Shaping a nanobody against a bacterial PIN domain protein

The target is a bacterial PIN domain protein, possibly one domain of a longer chain. Its binding site is mostly helical, with hydrophobic patches among charged side chains.

Target sequence: MNVYPDTSFLVSLYALDANSPQAARKMRDPHAVFLLSDLAELELMNALQQRLFRKELKAVEIQASQTAFKEDLQAGVFQRRPVGTGVLYGRALQLSRKWTATLGTRTLDILHVAFALELRADMFFTFDRQQSKLAHAEGLKVF

Starting nanobody: EVQLVESGGGVVQPGGSLRLSCVASRIISSFSFFAWYRQTPGNQRDWLATIRGQFLQYYADSVKGRFTVSRDNAKNTVYLQMNSLRPEDTALYYCRDETDDYWGQGTLVTVSS

Backbone model:
Amino acid sequence: MNVYPDTSFLVSLYALDANSPQAARKMRDPHAVFLLSDLAELELMNALQQRLFRKELKAVEIQASQTAFKEDLQAGVFQRRPVGTGVLYGRALQLSRKWTATLGTRTLDILHVAFALELRADMFFTFDRQQSKLAHAEGLKVF
Amino acid sequence: EVQLVESGGGVVQPGGSLRLSCVASRIISSFSFFAWYRQTPGNQRDWLATIRGQFLQYYADSVKGRFTVSRDNAKNTVYLQMNSLRPEDTALYYCRDETDDYWGQGTLVTVSS
């Protein structure tokens, strides 16, 4: 079972919030292969910096989150797979034409679903309602 | 169901140290969130610290710099190292699996002269 976690899900794993228990439970599925896109990694790192900007976390806590993520990458928790830029943006344009006028999805929401489809995800893990709507519309099982 | 058993409580003088242990009855996932709480009579349980894996550690302001949470997954154990103890640290200390919402029975810490 290939699983694509978006940024909202990853943030709950690497910074304590109300969704952290639920995210932790979902990571325990022994049959899941957790996929990681370059976009999700970038957005996770940027979200941690935004929490520092908003003074929700201190620098030492951000460093701990970054270290935990690097350790999990080294342990093989996430599987990285390449997606060609042209293939990705071609899919993203198709999704935009098909859904944005109806769902009001933003470009990064579209790119996450485009990555999930090109990485052959079966499931899409998110705590974001807009992200969930697009993933569901494209036939991904949504958490 | 997970059972959590705390130990290491006792009587210590102000300025002293104690290390609490919390042993889980089965293997704990590196993704599980564990926390320490304490409770004085007539009060709600106060959150002290939370840990996930080896590196994600969060502390209440009241204990930052004095308490350290850690874990040893091979032993299914979460620790709370308490340094520079004060009389106001006297409480019943609880371990909680925040991921699956299980509580231990508590271990008593008394800080007095």

Numbering runs sequentially along each chain and follows no antibody scheme. All structures and binding effects here come from computation, not measurement. Each variant modifies the best design so far, initially the starting nanobody, and is compared with it. Substitutions carry forward only where stated.

1. What do Phe31Met, Thr50Trp and Phe55Glu do together? Prediction: binding is reduced. In CDR1, Met31 keeps the old ring's contacts with target Met27 and Val77 but loses Leu13 and Ala24. Trp50 meets target Leu16, as threonine did. In CDR2, Glu55 loses target Ala68 and brings a negative charge near Glu71. Both lost packing and repulsion may contribute.

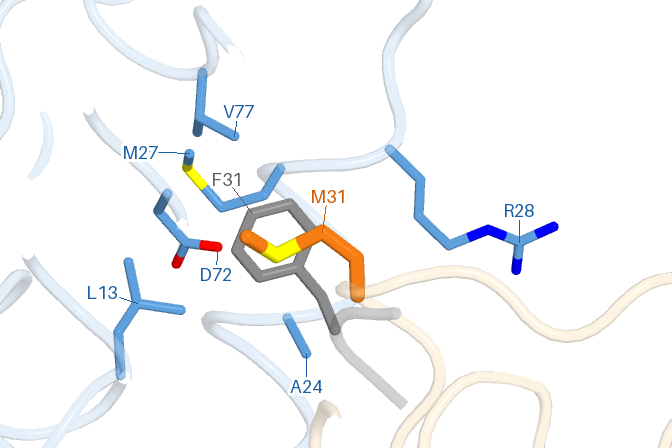
Phe31Met near target Leu13, Ala24, Met27 and Val77, with the old side chain gray, the new one orange and target residues blue. Here and below, any dashes link polar atoms that lie close in one sampled model; some don't hold up in repeat predictions, and the text doesn't count them.

2. How does CDR3 respond to Thr99Asp and Asp100Glu? Prediction: binding is greatly impaired. Thr99 lay against target Ala24 and Arg25, with a backbone hydrogen bond to the latter, while Asp100 formed a salt bridge with target Arg28. Acids might seem suited to these arginines, but the variant cannot be placed reliably, leaving the cause unclear.

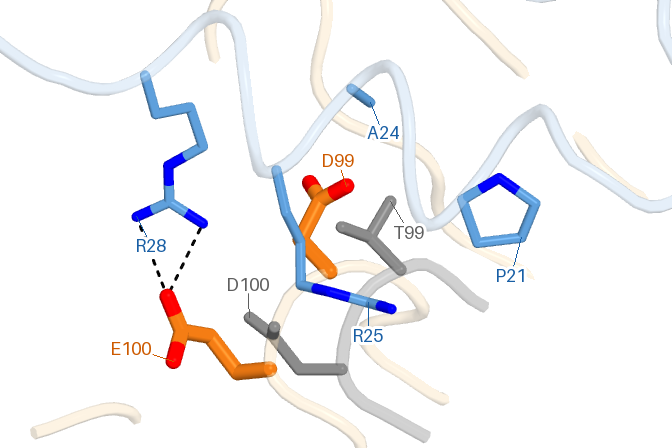
Thr99Asp and Asp100Glu beside target Ala24, Arg25 and Arg28.

3. What about Leu56Gln in CDR2 with Asp100Lys in CDR3? Prediction: the pair is very damaging to binding. Leu56 nestled among target Tyr14, Ala64, Ser65 and Ala68. No dependable complex emerges, but glutamine may be too polar for that patch, and lysine could turn attraction to target Arg28 into repulsion.

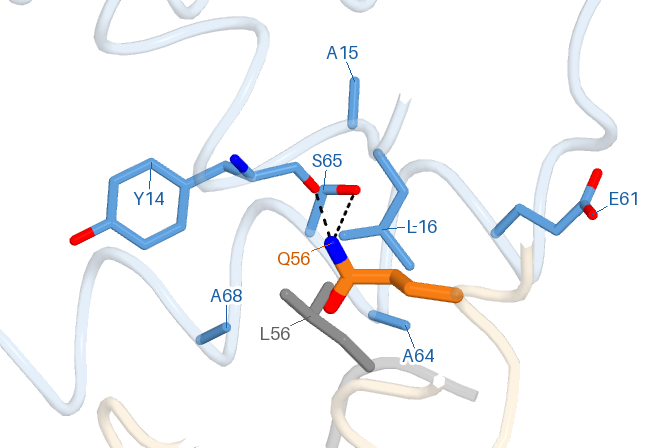
Leu56Gln among target Tyr14, Ala64, Ser65 and Ala68.

4. What happens with Tyr58Trp alone in CDR2? Prediction: binding improves, and the substitution is kept. Tyrosine touched target Leu16 and hydrogen-bonded to its backbone. Tryptophan gives up that bond but covers both Ala15 and Leu16, while binder Phe33 gains contact with target Leu13. The broader ring's packing appears to outweigh the lost bond.

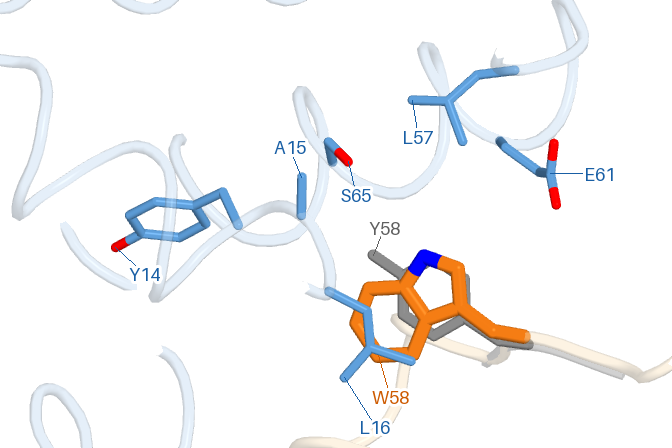
Tyr58Trp beside target Ala15 and Leu16.

5. How do Ser29Asn in CDR1 and Thr99Ile in CDR3 fare? Prediction: binding is sharply reduced. Ser29 touched target Arg28, whereas asparagine finds no lasting partner. Ile99 retains threonine's contacts and adds Arg28. However, binder Phe31 loses target Ala24 and Asp72, and binder Phe33 loses target Leu13, suggesting that the CDR1 rings sit less snugly.

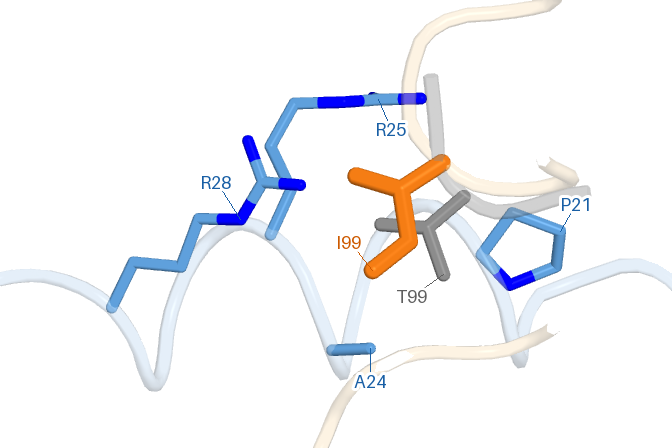
Thr99Ile near target Ala24, Arg25 and Arg28.

6. What follows from two tyrosines, Phe55Tyr and Asp100Tyr? Prediction: they impair binding. Tyr55 gains a hydrogen bond to target Glu71 but loses Ala68. Tyr100 rests against target Arg25 and Arg28, replacing the salt bridge to Arg28 with a hydrogen bond. The new bonds may not repay the lost charge pairing and packing.

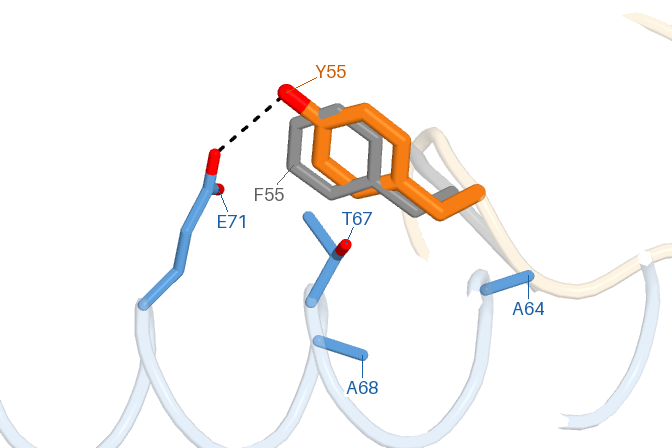
Phe55Tyr beside target Thr67, Ala68 and Glu71.

7. What is the effect of Leu56Ile with Asp100Glu? Prediction: binding is severely impaired. Isoleucine moves a branch toward the backbone where leucine met target Tyr14, and glutamate lengthens the acid that paired with target Arg28. Both preserve chemical character, so shape may matter, though there is no trustworthy bound structure to inspect.

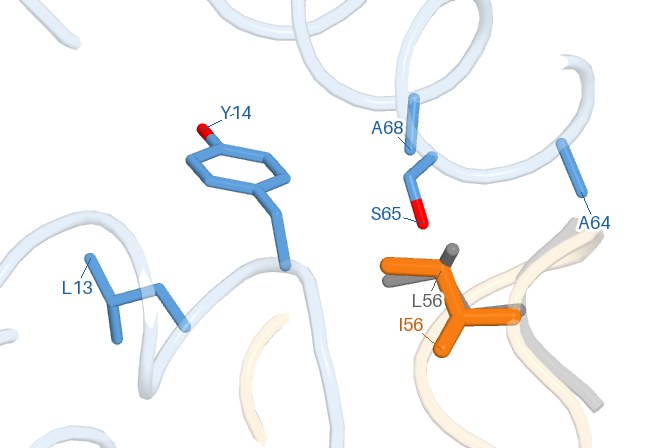
Leu56Ile near target Tyr14, Ala64 and Ala68.

8. How do Ser32Leu, Phe33Leu and Leu56Ile combine? Prediction: they are highly damaging to binding. In CDR1, position 32 only grazes target Arg28 before and after. Leu33 keeps target Ser20 and gains Pro21, but loses the ring's contacts with Leu13, Leu16 and Ala24. Ile56 loses target Ala64. Thinner hydrophobic packing is a plausible cause, although binder Arg52 gains target Tyr14.

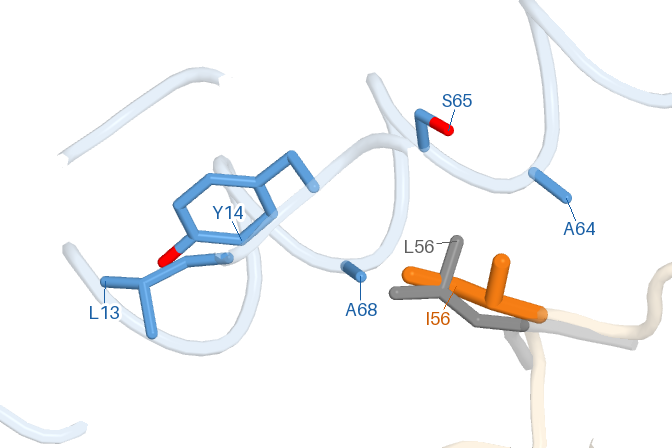
Leu56Ile with target Tyr14, Ala64, Ser65 and Ala68.

9. What does Leu56Phe do by itself? Prediction: binding is greatly reduced. No convincing binding arrangement is found, and here a single substitution is responsible. The niche that leucine occupied between target Tyr14, Ala64, Ser65 and Ala68 probably cannot accommodate a rigid ring, however hydrophobic.

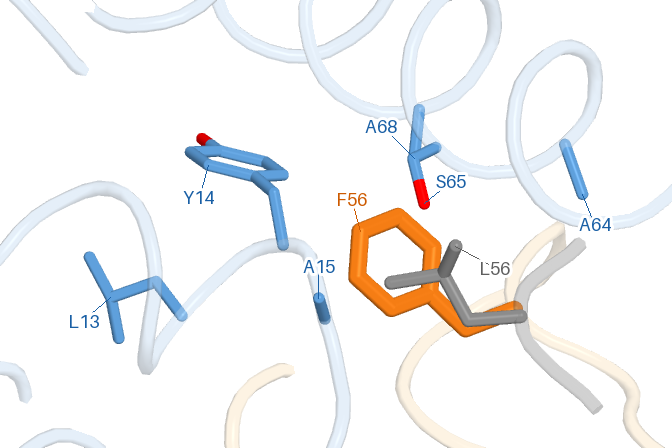
Leu56Phe among target Tyr14, Ala64, Ser65 and Ala68.

10. Where do Phe33Ile and Leu56Pro lead? Prediction: the pair impairs binding. Ile33 holds target Ser20 and Ala24 but lets go of Leu13 and Leu16. Of leucine's target partners, Pro56 retains only Ala64. Both smaller side chains seem to leave hydrophobic surface uncovered, and proline may also constrain CDR2.

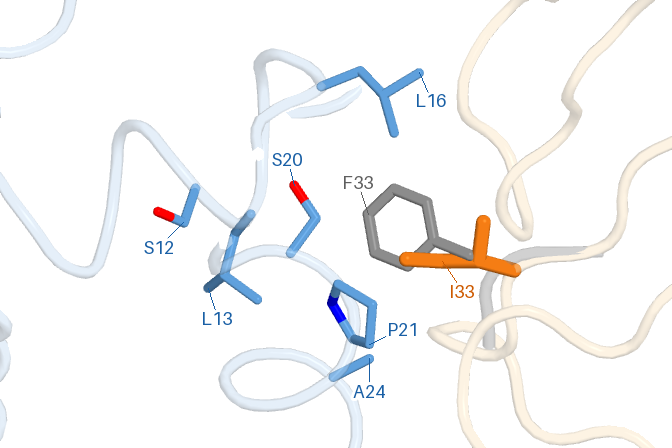
Phe33Ile near target Leu13, Leu16, Ser20 and Ala24.

11. What comes of Ser30Arg in CDR1 and Glu98Tyr in CDR3? Prediction: the pair is advantageous for binding, and both carry forward. Ser30 had no stable partner, whereas arginine forms a salt bridge with target Asp72 and touches Val77. Glu98 merely brushed target Pro21, while tyrosine lies against Pro21 and Leu16. Either gain could offset binder Ser29's lost contact with target Arg28.

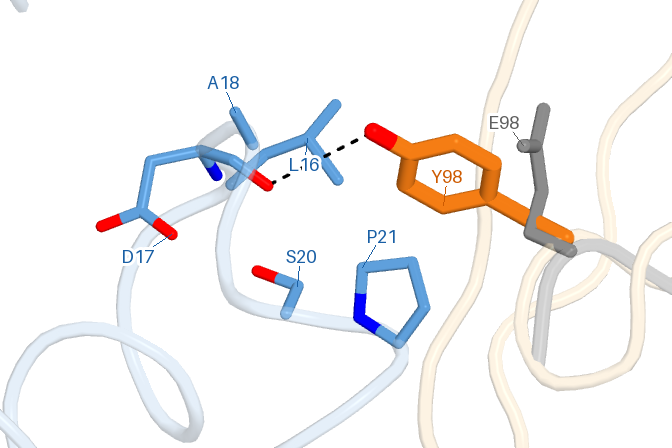
Glu98Tyr beside target Leu16 and Pro21.

12. How does CDR2 take Thr50Gly, Phe55Thr and Leu56Val? Prediction: binding is much reduced. On the target, Thr50 met Leu16, Phe55 met Thr67 and Glu71, and Leu56 filled the niche by Tyr14. Shrinking all three plausibly removes too much packing, but the variant's placement is too uncertain to show new contacts.

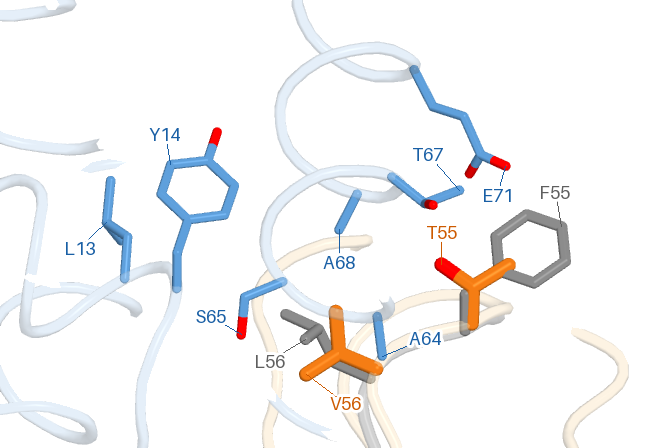
Leu56Val and Phe55Thr near target Tyr14, Thr67, Ala68 and Glu71.

13. What about larger residues there, Thr50Tyr and Leu56Arg? Prediction: the combination is damaging to binding. Tyr50 reaches only target Leu16, just as threonine did. Arg56 gains target Glu61 and a hydrogen bond to Ser65 but abandons Tyr14 and Ala68. Polar contacts seem a poor exchange for leucine's fit.

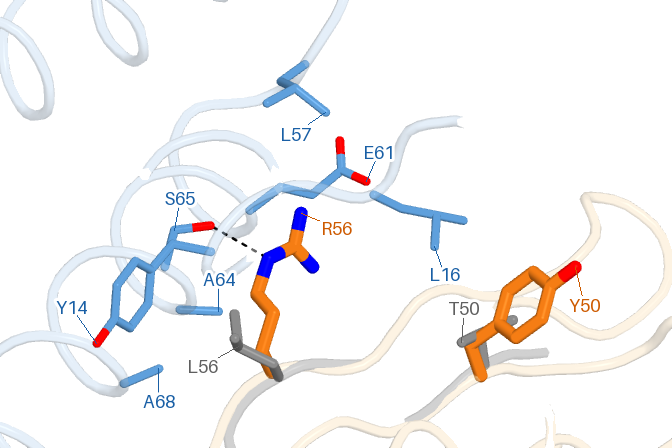
Leu56Arg and Thr50Tyr with target Tyr14, Leu16, Glu61 and Ser65.

14. What do Tyr98Arg and Asp100Glu bring to CDR3? Prediction: binding is impaired. Arg98 loses tyrosine's packing on target Leu16 and only skims Pro21 and Arg25. Glu100 preserves the salt bridge to target Arg28, which also gains a hydrogen bond from binder Ser32. The missing ring is the likelier cause, though it is not tested alone.

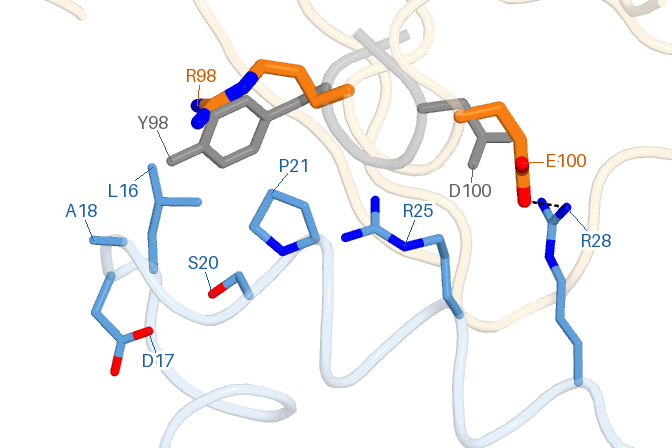
Tyr98Arg and Asp100Glu near target Leu16, Pro21, Arg25 and Arg28.

15. How does a variant with Phe31Met, Arg52Leu and Leu56Phe fare? Prediction: binding is strongly reduced. The complex cannot be modelled with confidence. In CDR2, Arg52 hydrogen-bonded to the backbone of target Leu13 and paired with Asp72, and a leucine side chain can do neither. The Phe31 ring also goes, and Leu56Phe was already predicted to be very damaging alone, so the blame cannot be apportioned.

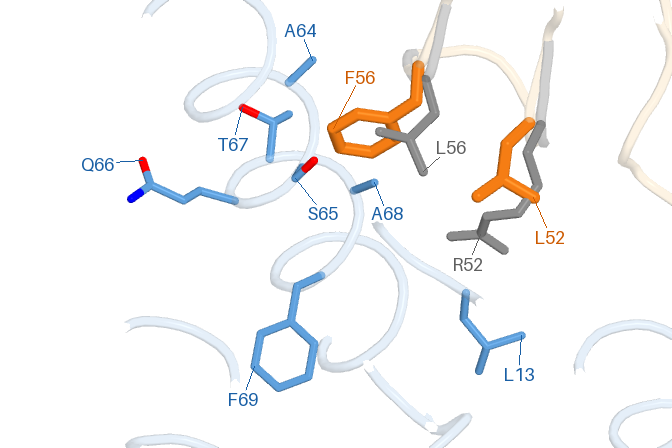
Leu56Phe and Arg52Leu laid onto the earlier design's pose, near target Leu13, Ala64 and Ala68.

16. What results from Ser32Asp, Phe55His and Gln57Ile? Prediction: binding is improved, and all three are retained. Position 32, previously without a steady partner, now forms a salt bridge with target Arg28. His55 exchanges packing against target Thr67 and Glu71 for a hydrogen bond to Glu71. In CDR2, Ile57 just grazes target Glu61, where glutamine had no lasting contact. The new polar pairings probably help, but none is isolated.

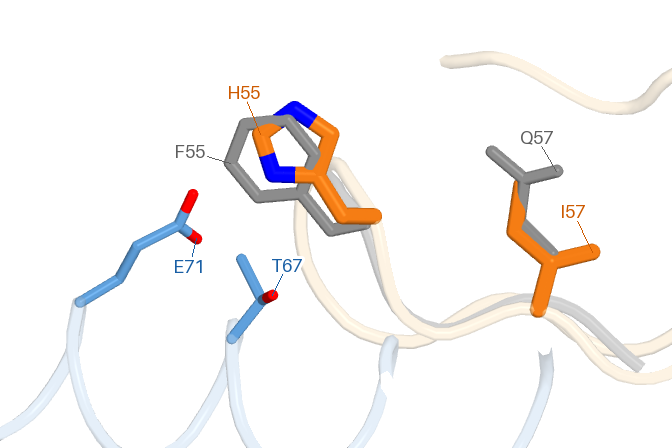
Phe55His and Gln57Ile with target Thr67 and Glu71.

17. What happens with Gln54Asn in CDR2 and Tyr98Ile in CDR3? Prediction: they impair binding. Neither residue at position 54 engages the target consistently. Ile98 keeps target Pro21 but loses Leu16, while binder Thr99 gains packing against target Arg25. Isoleucine may be too short to span the surface that tyrosine covered.

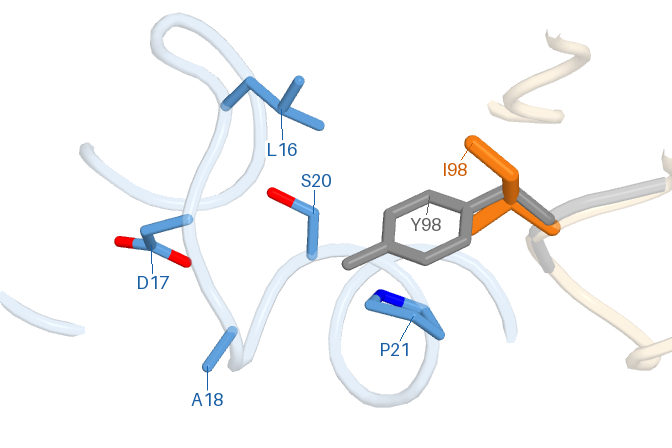
Tyr98Ile beside target Leu16 and Pro21.

The best design overall is variant 16, which carries Ser30Arg, Ser32Asp, Phe55His, Gln57Ile, Tyr58Trp and Glu98Tyr. Its predicted binding is greatly improved over the start, and its interface is modelled with confidence.

Final nanobody: EVQLVESGGGVVQPGGSLRLSCVASRIISRFDFFAWYRQTPGNQRDWLATIRGQHLIWYADSVKGRFTVSRDNAKNTVYLQMNSLRPEDTALYYCRDYTDDYWGQGTLVTVSS

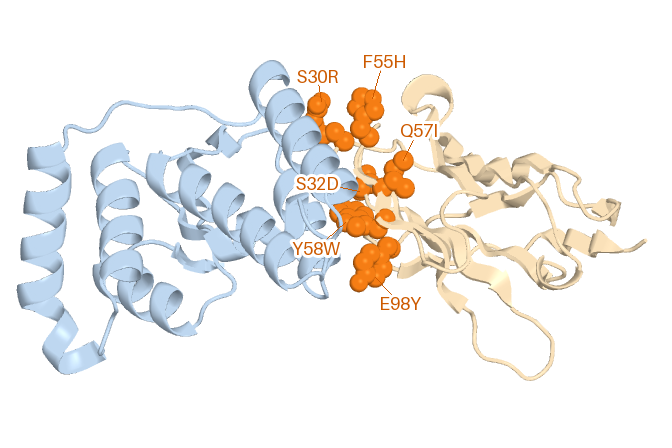
The final complex, with the target pale blue, the binder pale orange and side chains that differ from the start as orange spheres.

The predictions favor broad aromatic side chains over the target's hydrophobic surface. Binder Phe31 and Phe33 cover target Leu13 and Ala24, while binder Phe33, Trp58 and Tyr98 gather around target Leu16. Of the retained substitutions, only Tyr58Trp has a predicted benefit shown alone. Binder position 56 favors leucine, since every variant replacing it fares worse, although only phenylalanine is tried singly.

Around this packing, the predictions favor matched polar partners: binder Arg30 and Arg52 for target Asp72, binder Asp32 and Asp100 for target Arg28, and binder His55 for target Glu71. A hydrogen bond to Glu71 is no guarantee, as the Tyr55 variant shows. Threonine remains the supported choice at binder positions 50 and 99. The models argue against shrinking the rings at 31, 33 and 98, reshaping Leu56, placing an acid beside target Glu71, or giving up the salt bridges.